The target is a putative methyltransferase from Chromatiaceae: MSVEHVRISCGIRILQQKHPLIRSLRKAGSEPTIYGTRVWQSSLMLIEYLREHPLIERQRIIEIGCGWGLVGIFCAKRFAADVLLTDVDEQVFPYALAHANLNEVTVQTERACFDSLAEASLRGRNVIVGADVCFWPELTSQLRRLIARAASFGIERVVIADPGRTTFMRLAEYCQRHFMATMTPYRMSTRTKSGGFILIVENLR

The starting binder is a nanobody, numbered sequentially along its chain: QVQLVESGGGLVQAGGSLRLSCAASGFIDRILIAAWYRQAPGKEREWVAAIRYSDDVEKYADSVKGRFTISRDNAKNTVYLQMNSLKPEDTAVYYCYVRSSSYYWGQGTQVTVSA

Modelled complex:
């Protein structure tokens, strides 16, 4: 695999848009929506956060709205986690699996929206992670329902990174009222004046 | 590395009381949440009580509501669990959990409630 057009961030290798493999995936007809064709700042922010604030090793983790799956791949690589990548757009999975292979980790994939994420997929999992997954008002409602369902199936923690969208702020207010949750600002050390917020919902069952 | 140390566990008769304490071995900046968990033999670890430092909101598991009280003392950097009306079912190892920007767990203290 060519090393040209590969960036390393927080110990993960990330394919750039010019990389031959990315171009090959596009020619093969894997054309995700605009949301699934780039590395989002919130994914990099959450990866940096988790590098500095590690999860417990060998946990079973779901990444929601995974796109290229970089947060989940980081967790698999750094924490030896058992990772399920989920997204509504299955066209992202060839890119996510390419990144998993590039980083020498194995992940599972499942096409699902937040409301359709199966009970079987939630059961036995410890943590949900997501980056920039709350960008429309309907997603606020869907995430509220997902967080409640996840708690009922024993998910210990939900960690969501966001640039500070109004829809996300509403989700964070709801979570702080109905769960033991916190939302804190985070400034990235790797990008001057870049940052956002980390919402953490603790499952108190 | 900062460690959490639980104390106050022991053997007590049903109906009795115990007060658990959790202290950090060093400084933890900006604690956001503290909680108590427990694990009985042959069972999974379960949450018991939590307190959020920003607004002192307390939450309790249904099995302990009205009997247990979580509290904190900022001057002593200590978290407490007051356990009243103890039942044999409360027998477990009790763990302290603190979250700041990082996650901290104690090693646990045994609570045994005899009939």
């Amino acid at each position: 695999m060519s090393v040209e057009h590969v960036r390393i961030s927080c110990g993960i290798r990330i394919l750039q848009q010019k990389h031959p493999l990315i171009r090959s995936l596009r020619k093969a007809g894997s054309e995700p929506t605009i949301y699934g064709t780039r590395v989002w700042q919130s994914s990099l922010m959450l990866i940096e956060y988790l590098r500095e604030h590690p999860l417990i090793e060998r946990q079973r983790i779901i990444e929601i709205g995974c796109g290229w799956g970089l947060v989940g791949i980081f967790c698999a690589k750094r924490f030896a986690a058992d990772v399920l990548l989920t997204d509504v757009d299955e066209q992202v999975f060839p890119y996510a699996l390419a990144h998993a292979n590039l980083n020498e980790v194995t992940v599972q994939t499942e096409r699902a929206c937040f409301d359709s994420l199966a009970e079987a997929s939630l059961r036995g999992r410890n943590v949900i992670v997501g980056a920039d997954v709350c960008f429309w008002p309907e997603l606020t409602s869907q995430l509220r329902r997902l967080i409640a369902r996840a708690a009922s199936f024993g998910i210990e923690r939900v960690v969501i990174a966001d640039p500070g969208r109004t829809t996300f702020m509403r989700l964070a207010e709801y979570c702080q009222r109905h769960f033991m949750a916190t939302m804190t600002p985070y400034r990235m050390s790797t990008r001057t004046k870049s940052g956002g917020f980390i919402l953490i919902v603790e499952n108190l069952r | 590395q900062v460690q959490l140390v639980e104390s106050g566990g022991g053997l007590v008769q049903a109906g009795g009381s115990l007060r658990l304490s959790c202290a950090a071995s060093g400084f933890i900046d900006r604690i956001l949440i503290a909680a108590w968990y427990r694990q009985a033999p042959g069972k999974e670890r379960e949450w018991v009580a939590a307190i959020r430092y920003s607004d002192d909101v307390e939450k309790y598991a249904d099995s302990v509501k009205g009997r247990f009280t979580i509290s904190r003392d900022n001057a002593k950097n200590t978290v407490y669990l007051q356990m009243n009306s103890l039942k044999p079912e409360d027998t477990a190892v009790y763990y302290c959990y603190v979250r700041s920007s990082s996650y901290y767990w104690g090693q646990g203290t045994q609570v045994t409630v005899s009939a």

All structures here are computed rather than measured, and every change in binding reflects how a prediction model rates that variant's interface.

What does S101->L + S102->G do in the binder's CDR3? Predicted binding is improved. L101 lays a hydrophobic side chain against target Y49, H53 and T184, and its backbone hydrogen-bonds to Y49. G102 takes over the backbone bond that S101 made to target H53. Either change could be responsible, and both enter the parent sequence, the best design so far.

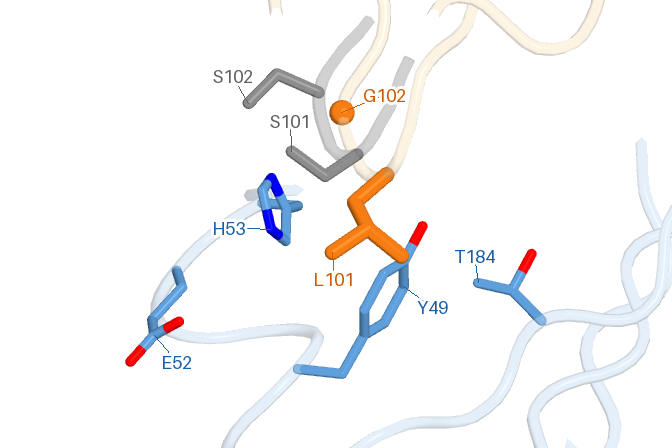
S101->L + S102->G near target Y49, H53 and T184, with old side chains gray, new ones orange and target residues blue. These views use one predicted model apiece and draw its polar contacts as dashes; the text counts only contacts that most of the models share.

How does G102->H compare? Predicted affinity falls. Histidine only grazes target E52 and H53, and the backbone bonds from binder positions 101 and 102 both disappear. A side chain here may disturb the loop's fit, so glycine stays.

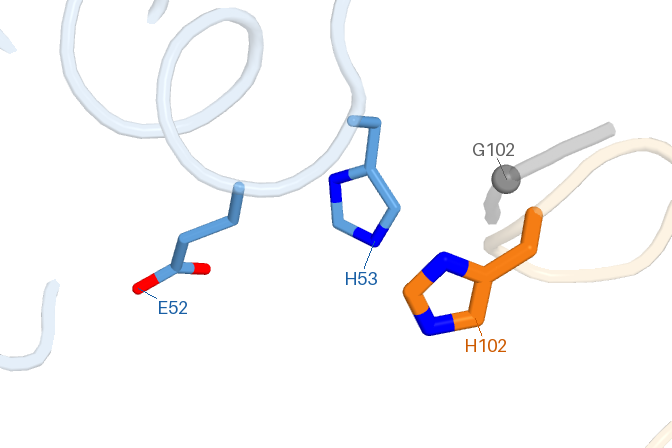
G102->H beside target E52 and H53.

What about L101->I + G102->A + Y103->L? The predicted effect is negative. I101 bonds to and touches target H53 but loses Y49 and T184. A102 lacks glycine's backbone bond, and L103 only brushes target P54 and R157. CDR3 seems to fit more loosely, though no single change can be blamed.

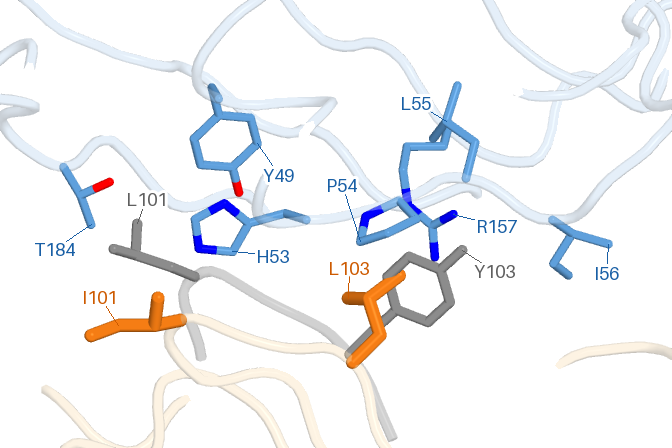
L101->I + Y103->L among target Y49, H53, P54, R157 and T184.

What follows from R99->V + G102->F, also in CDR3? The modelled interface deteriorates sharply, and the binder cannot be placed reliably. In the parent sequence, R99 forms a salt bridge with target E202 and a hydrogen bond with T182. Valine can make neither, though the bulk at 102 may also contribute.

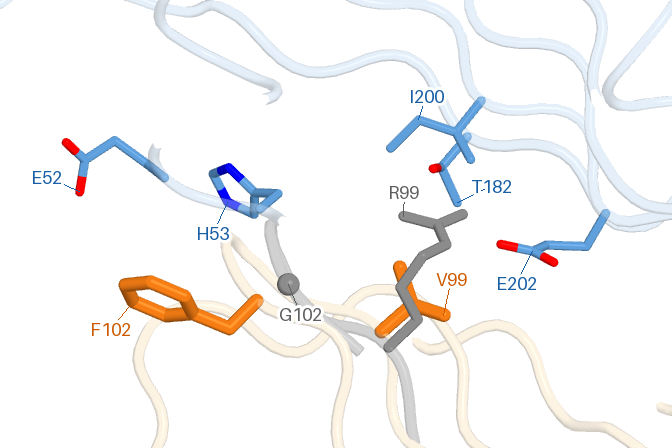
R99->V + G102->F near target H53, T182, I200 and E202.

How does Y97->H fare at the base of CDR3? It is far inferior by the score. Tyrosine hydrogen-bonds to target R157 and E202, whereas histidine keeps no stable contact. The shorter side chain probably cannot reach these two charged strand residues, and Y97 is retained.

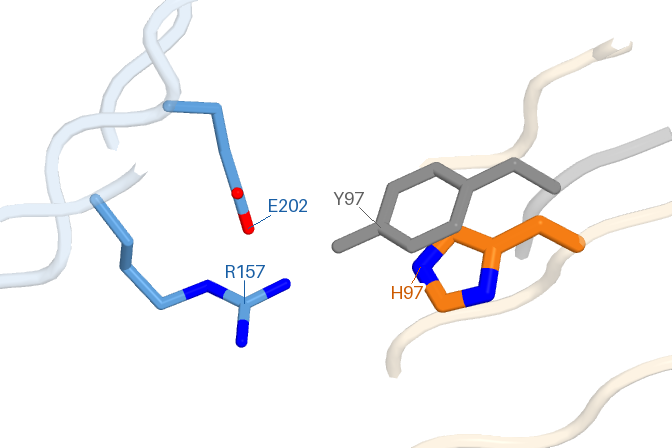
Y97->H beside target R157 and E202.

What happens with L32->F + R52->N + Y103->V, one change in each CDR? Predicted binding is greatly reduced, with no trustworthy pose. The parent's R52 hydrogen-bonds to the target backbone at Q176, F179 and A181, a span asparagine is unlikely to cover. Yet the contacts of binder L32 with target T182 and binder Y103 with target R157 are also at stake, so the cause is unresolved.

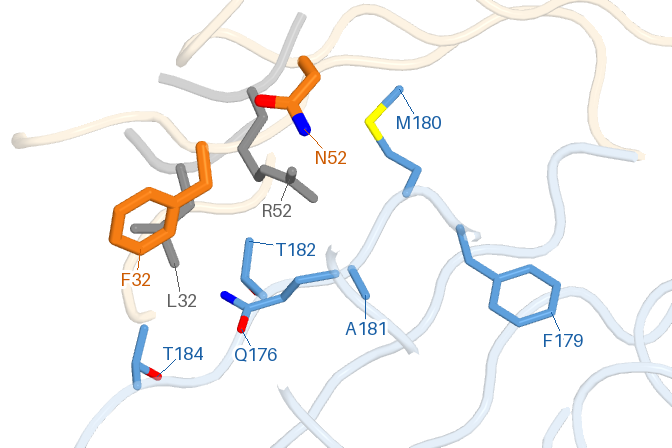
R52->N + L32->F near target Q176, F179, M180, A181 and T182.

And Y103->Q on its own? Predicted binding is essentially unchanged. Glutamine hydrogen-bonds to target R157, where the tyrosine ring rested, perhaps an even trade. The parent sequence keeps tyrosine.

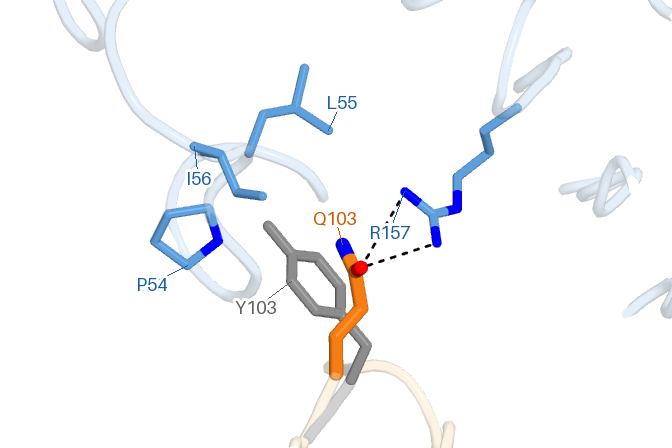
Y103->Q near target P54, L55, I56 and R157.

What comes of I28->T in CDR1 together with Y53->V + V57->K in CDR2? Predicted affinity rises, and all three are carried forward. V57 only skimmed target M180, while the longer lysine donates a hydrogen bond to the backbone of target R177, in a helix. Binder positions 28 and 53 make no lasting contact before or after, so K57 is the likeliest contributor, although it is not tested alone.

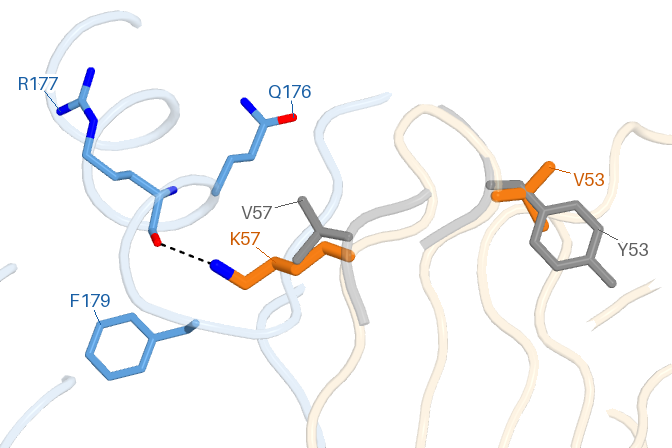
V57->K + Y53->V with target Q176, R177 and F179.

Where does I33->F + R99->K + G102->P lead? The predicted effect is strongly negative, and the pose becomes uncertain. Phenylalanine may crowd the spot where binder I33 meets target M180, T182 and E202. Lysine keeps the charge of R99 but offers fewer hydrogen bonds, and proline constrains the backbone. Any of these could matter.

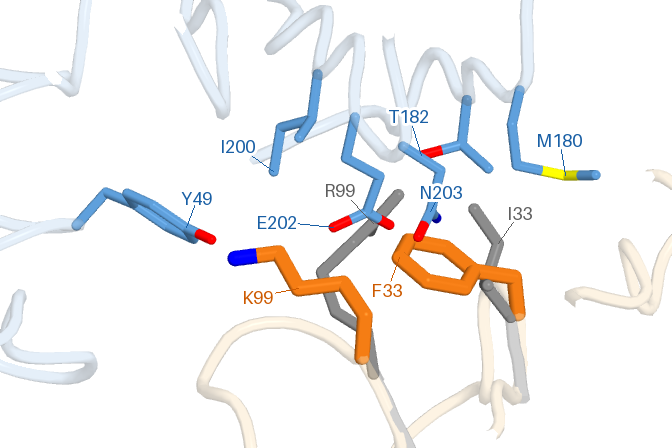
R99->K + I33->F, laid onto the earlier design's pose, near target M180, T182, I200 and E202.

What is the effect of L32->V + Y103->V? The modelled interface deteriorates greatly. V32 still touches target T182, as leucine did. In the current parent sequence, Y103 hydrogen-bonds to target Y49 and rests against H53 and R157, but valine makes only faint contact with H53. This suggests that position 103 needs more reach.

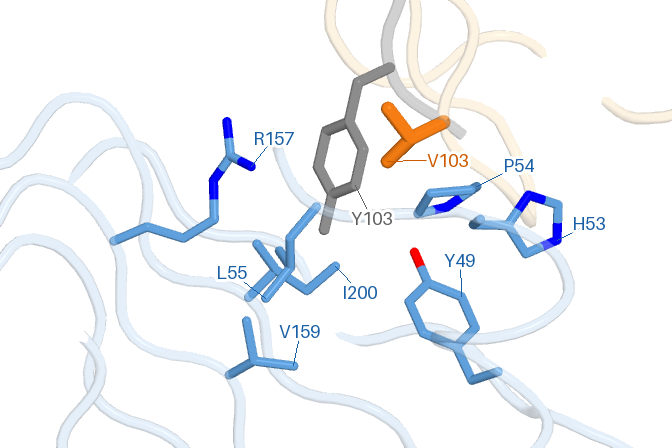
Y103->V among target Y49, H53, L55 and R157.

How does G102->A behave by itself? Predicted binding is reduced. Alanine gains side-chain contact with target H53 but gives up the backbone hydrogen bond to it. Even a methyl group may interfere with the shape this loop adopts.

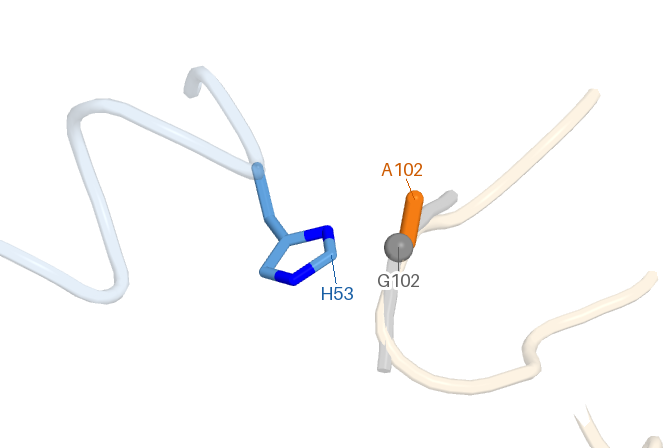
G102->A beside target H53.

What does I33->M do in CDR1? Predicted affinity falls. Methionine retains target M180 and E202 but loses T182. The compact, branched isoleucine probably suits this surface better than a flexible chain, and it stays.

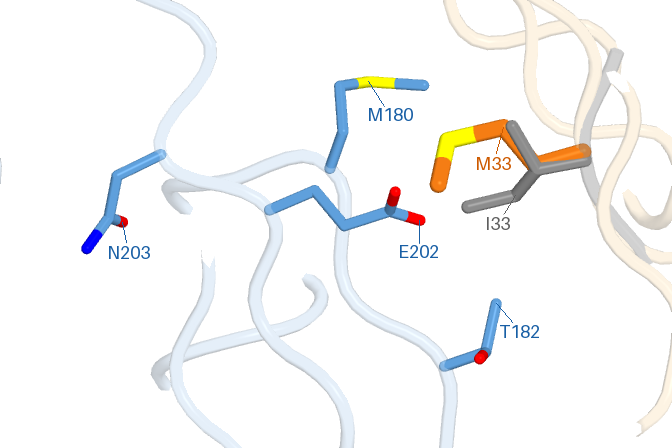
I33->M near target M180, T182 and E202.

How does Y103->F turn out? It is superior by the score and joins the parent sequence. Removing the hydroxyl costs the hydrogen bond to target Y49, but the ring now nestles among target Y49, H53, L55, R157 and I200. It apparently settles better into this partly hydrophobic patch. Elsewhere, binder R45 gains a salt bridge with target E156, and binder K57 a bond to the backbone of target Q176.

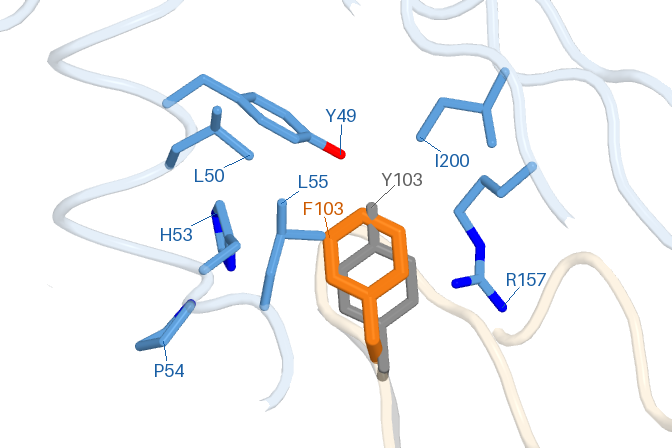
Y103->F among target Y49, H53, L55, R157 and I200.

What about A50->Y in CDR2 combined with R99->Y? The predicted effect is negative. Y50 extends beyond target M180 to E202 and N203, and Y99 hydrogen-bonds to target Y49. However, position 99 loses its salt bridge with E202 and its bond to T182, and the R45 salt bridge also goes. The new contacts seem not to repay the lost charge pairs.

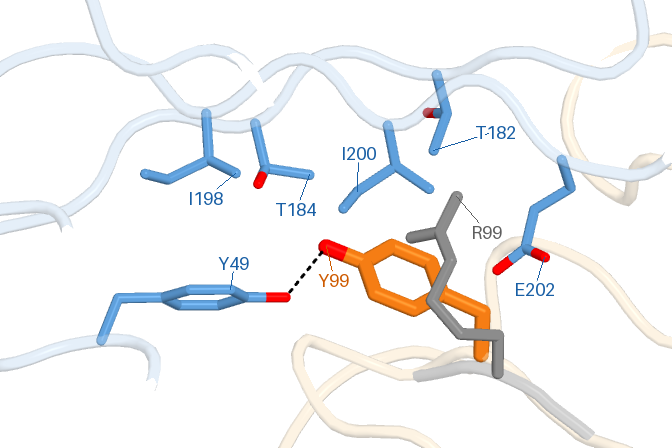
R99->Y near target Y49, T182, I200 and E202.

What does G102->Y bring? Predicted binding is greatly reduced. Tyrosine lies against target Y49 and H53, where glycine now has only slight contact with H53. Meanwhile, binder R45, K57 and Y97 lose contacts with target E156, Q176 and R157, respectively, suggesting that the added bulk shifts the whole binder.

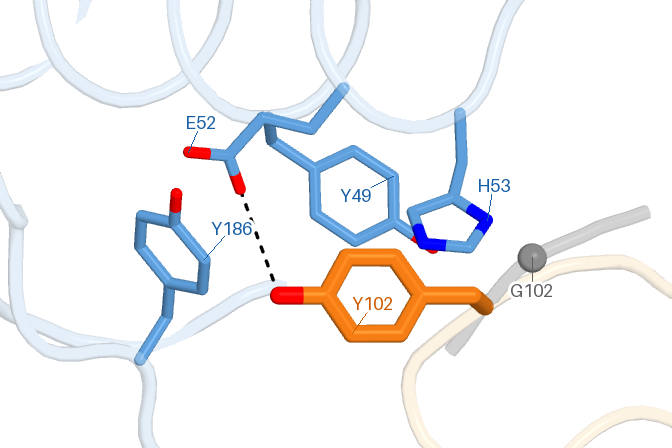
G102->Y near target Y49, E52, H53 and Y186.

The best design carries I28->T + Y53->V + V57->K + S101->L + S102->G + Y103->F. It is far superior to the start by the score, and its interface is predicted with confidence.

Its sequence is: QVQLVESGGGLVQAGGSLRLSCAASGFTDRILIAAWYRQAPGKEREWVAAIRVSDDKEKYADSVKGRFTISRDNAKNTVYLQMNSLKPEDTAVYYCYVRSLGFYWGQGTQVTVSA

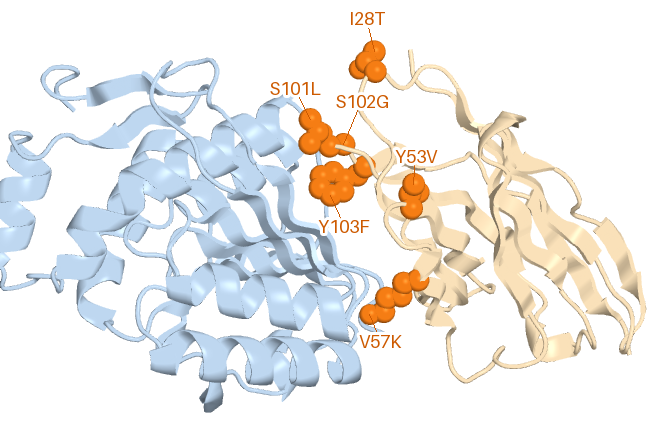
The final complex, with the target pale blue, the binder pale orange and side chains that differ from the start as orange spheres.

The predictions favor a binder that meets the target's charged strand residues with long polar side chains: Y97 bonding to target R157 and E202, and R99 pairing with E202 while bonding to T182. In CDR2, the long donors R52 and K57 reach the target backbone at Q176, R177 and A181, though neither is tested alone. Hydrophobic contact comes from a branched I33 against target M180 and T182, L101 against target H53 and T184, and an F103 ring beside target L55 and I200. Framework Y37, R45, W47 and W105 extend the modelled interface.

The predictions disfavor histidine at binder position 97 and methionine at 33. Every combination that replaces R99 or puts valine or leucine at 103 is also inferior. At 102 they favor glycine: alanine, histidine and tyrosine each lower predicted binding on their own, even when they add contact with the target.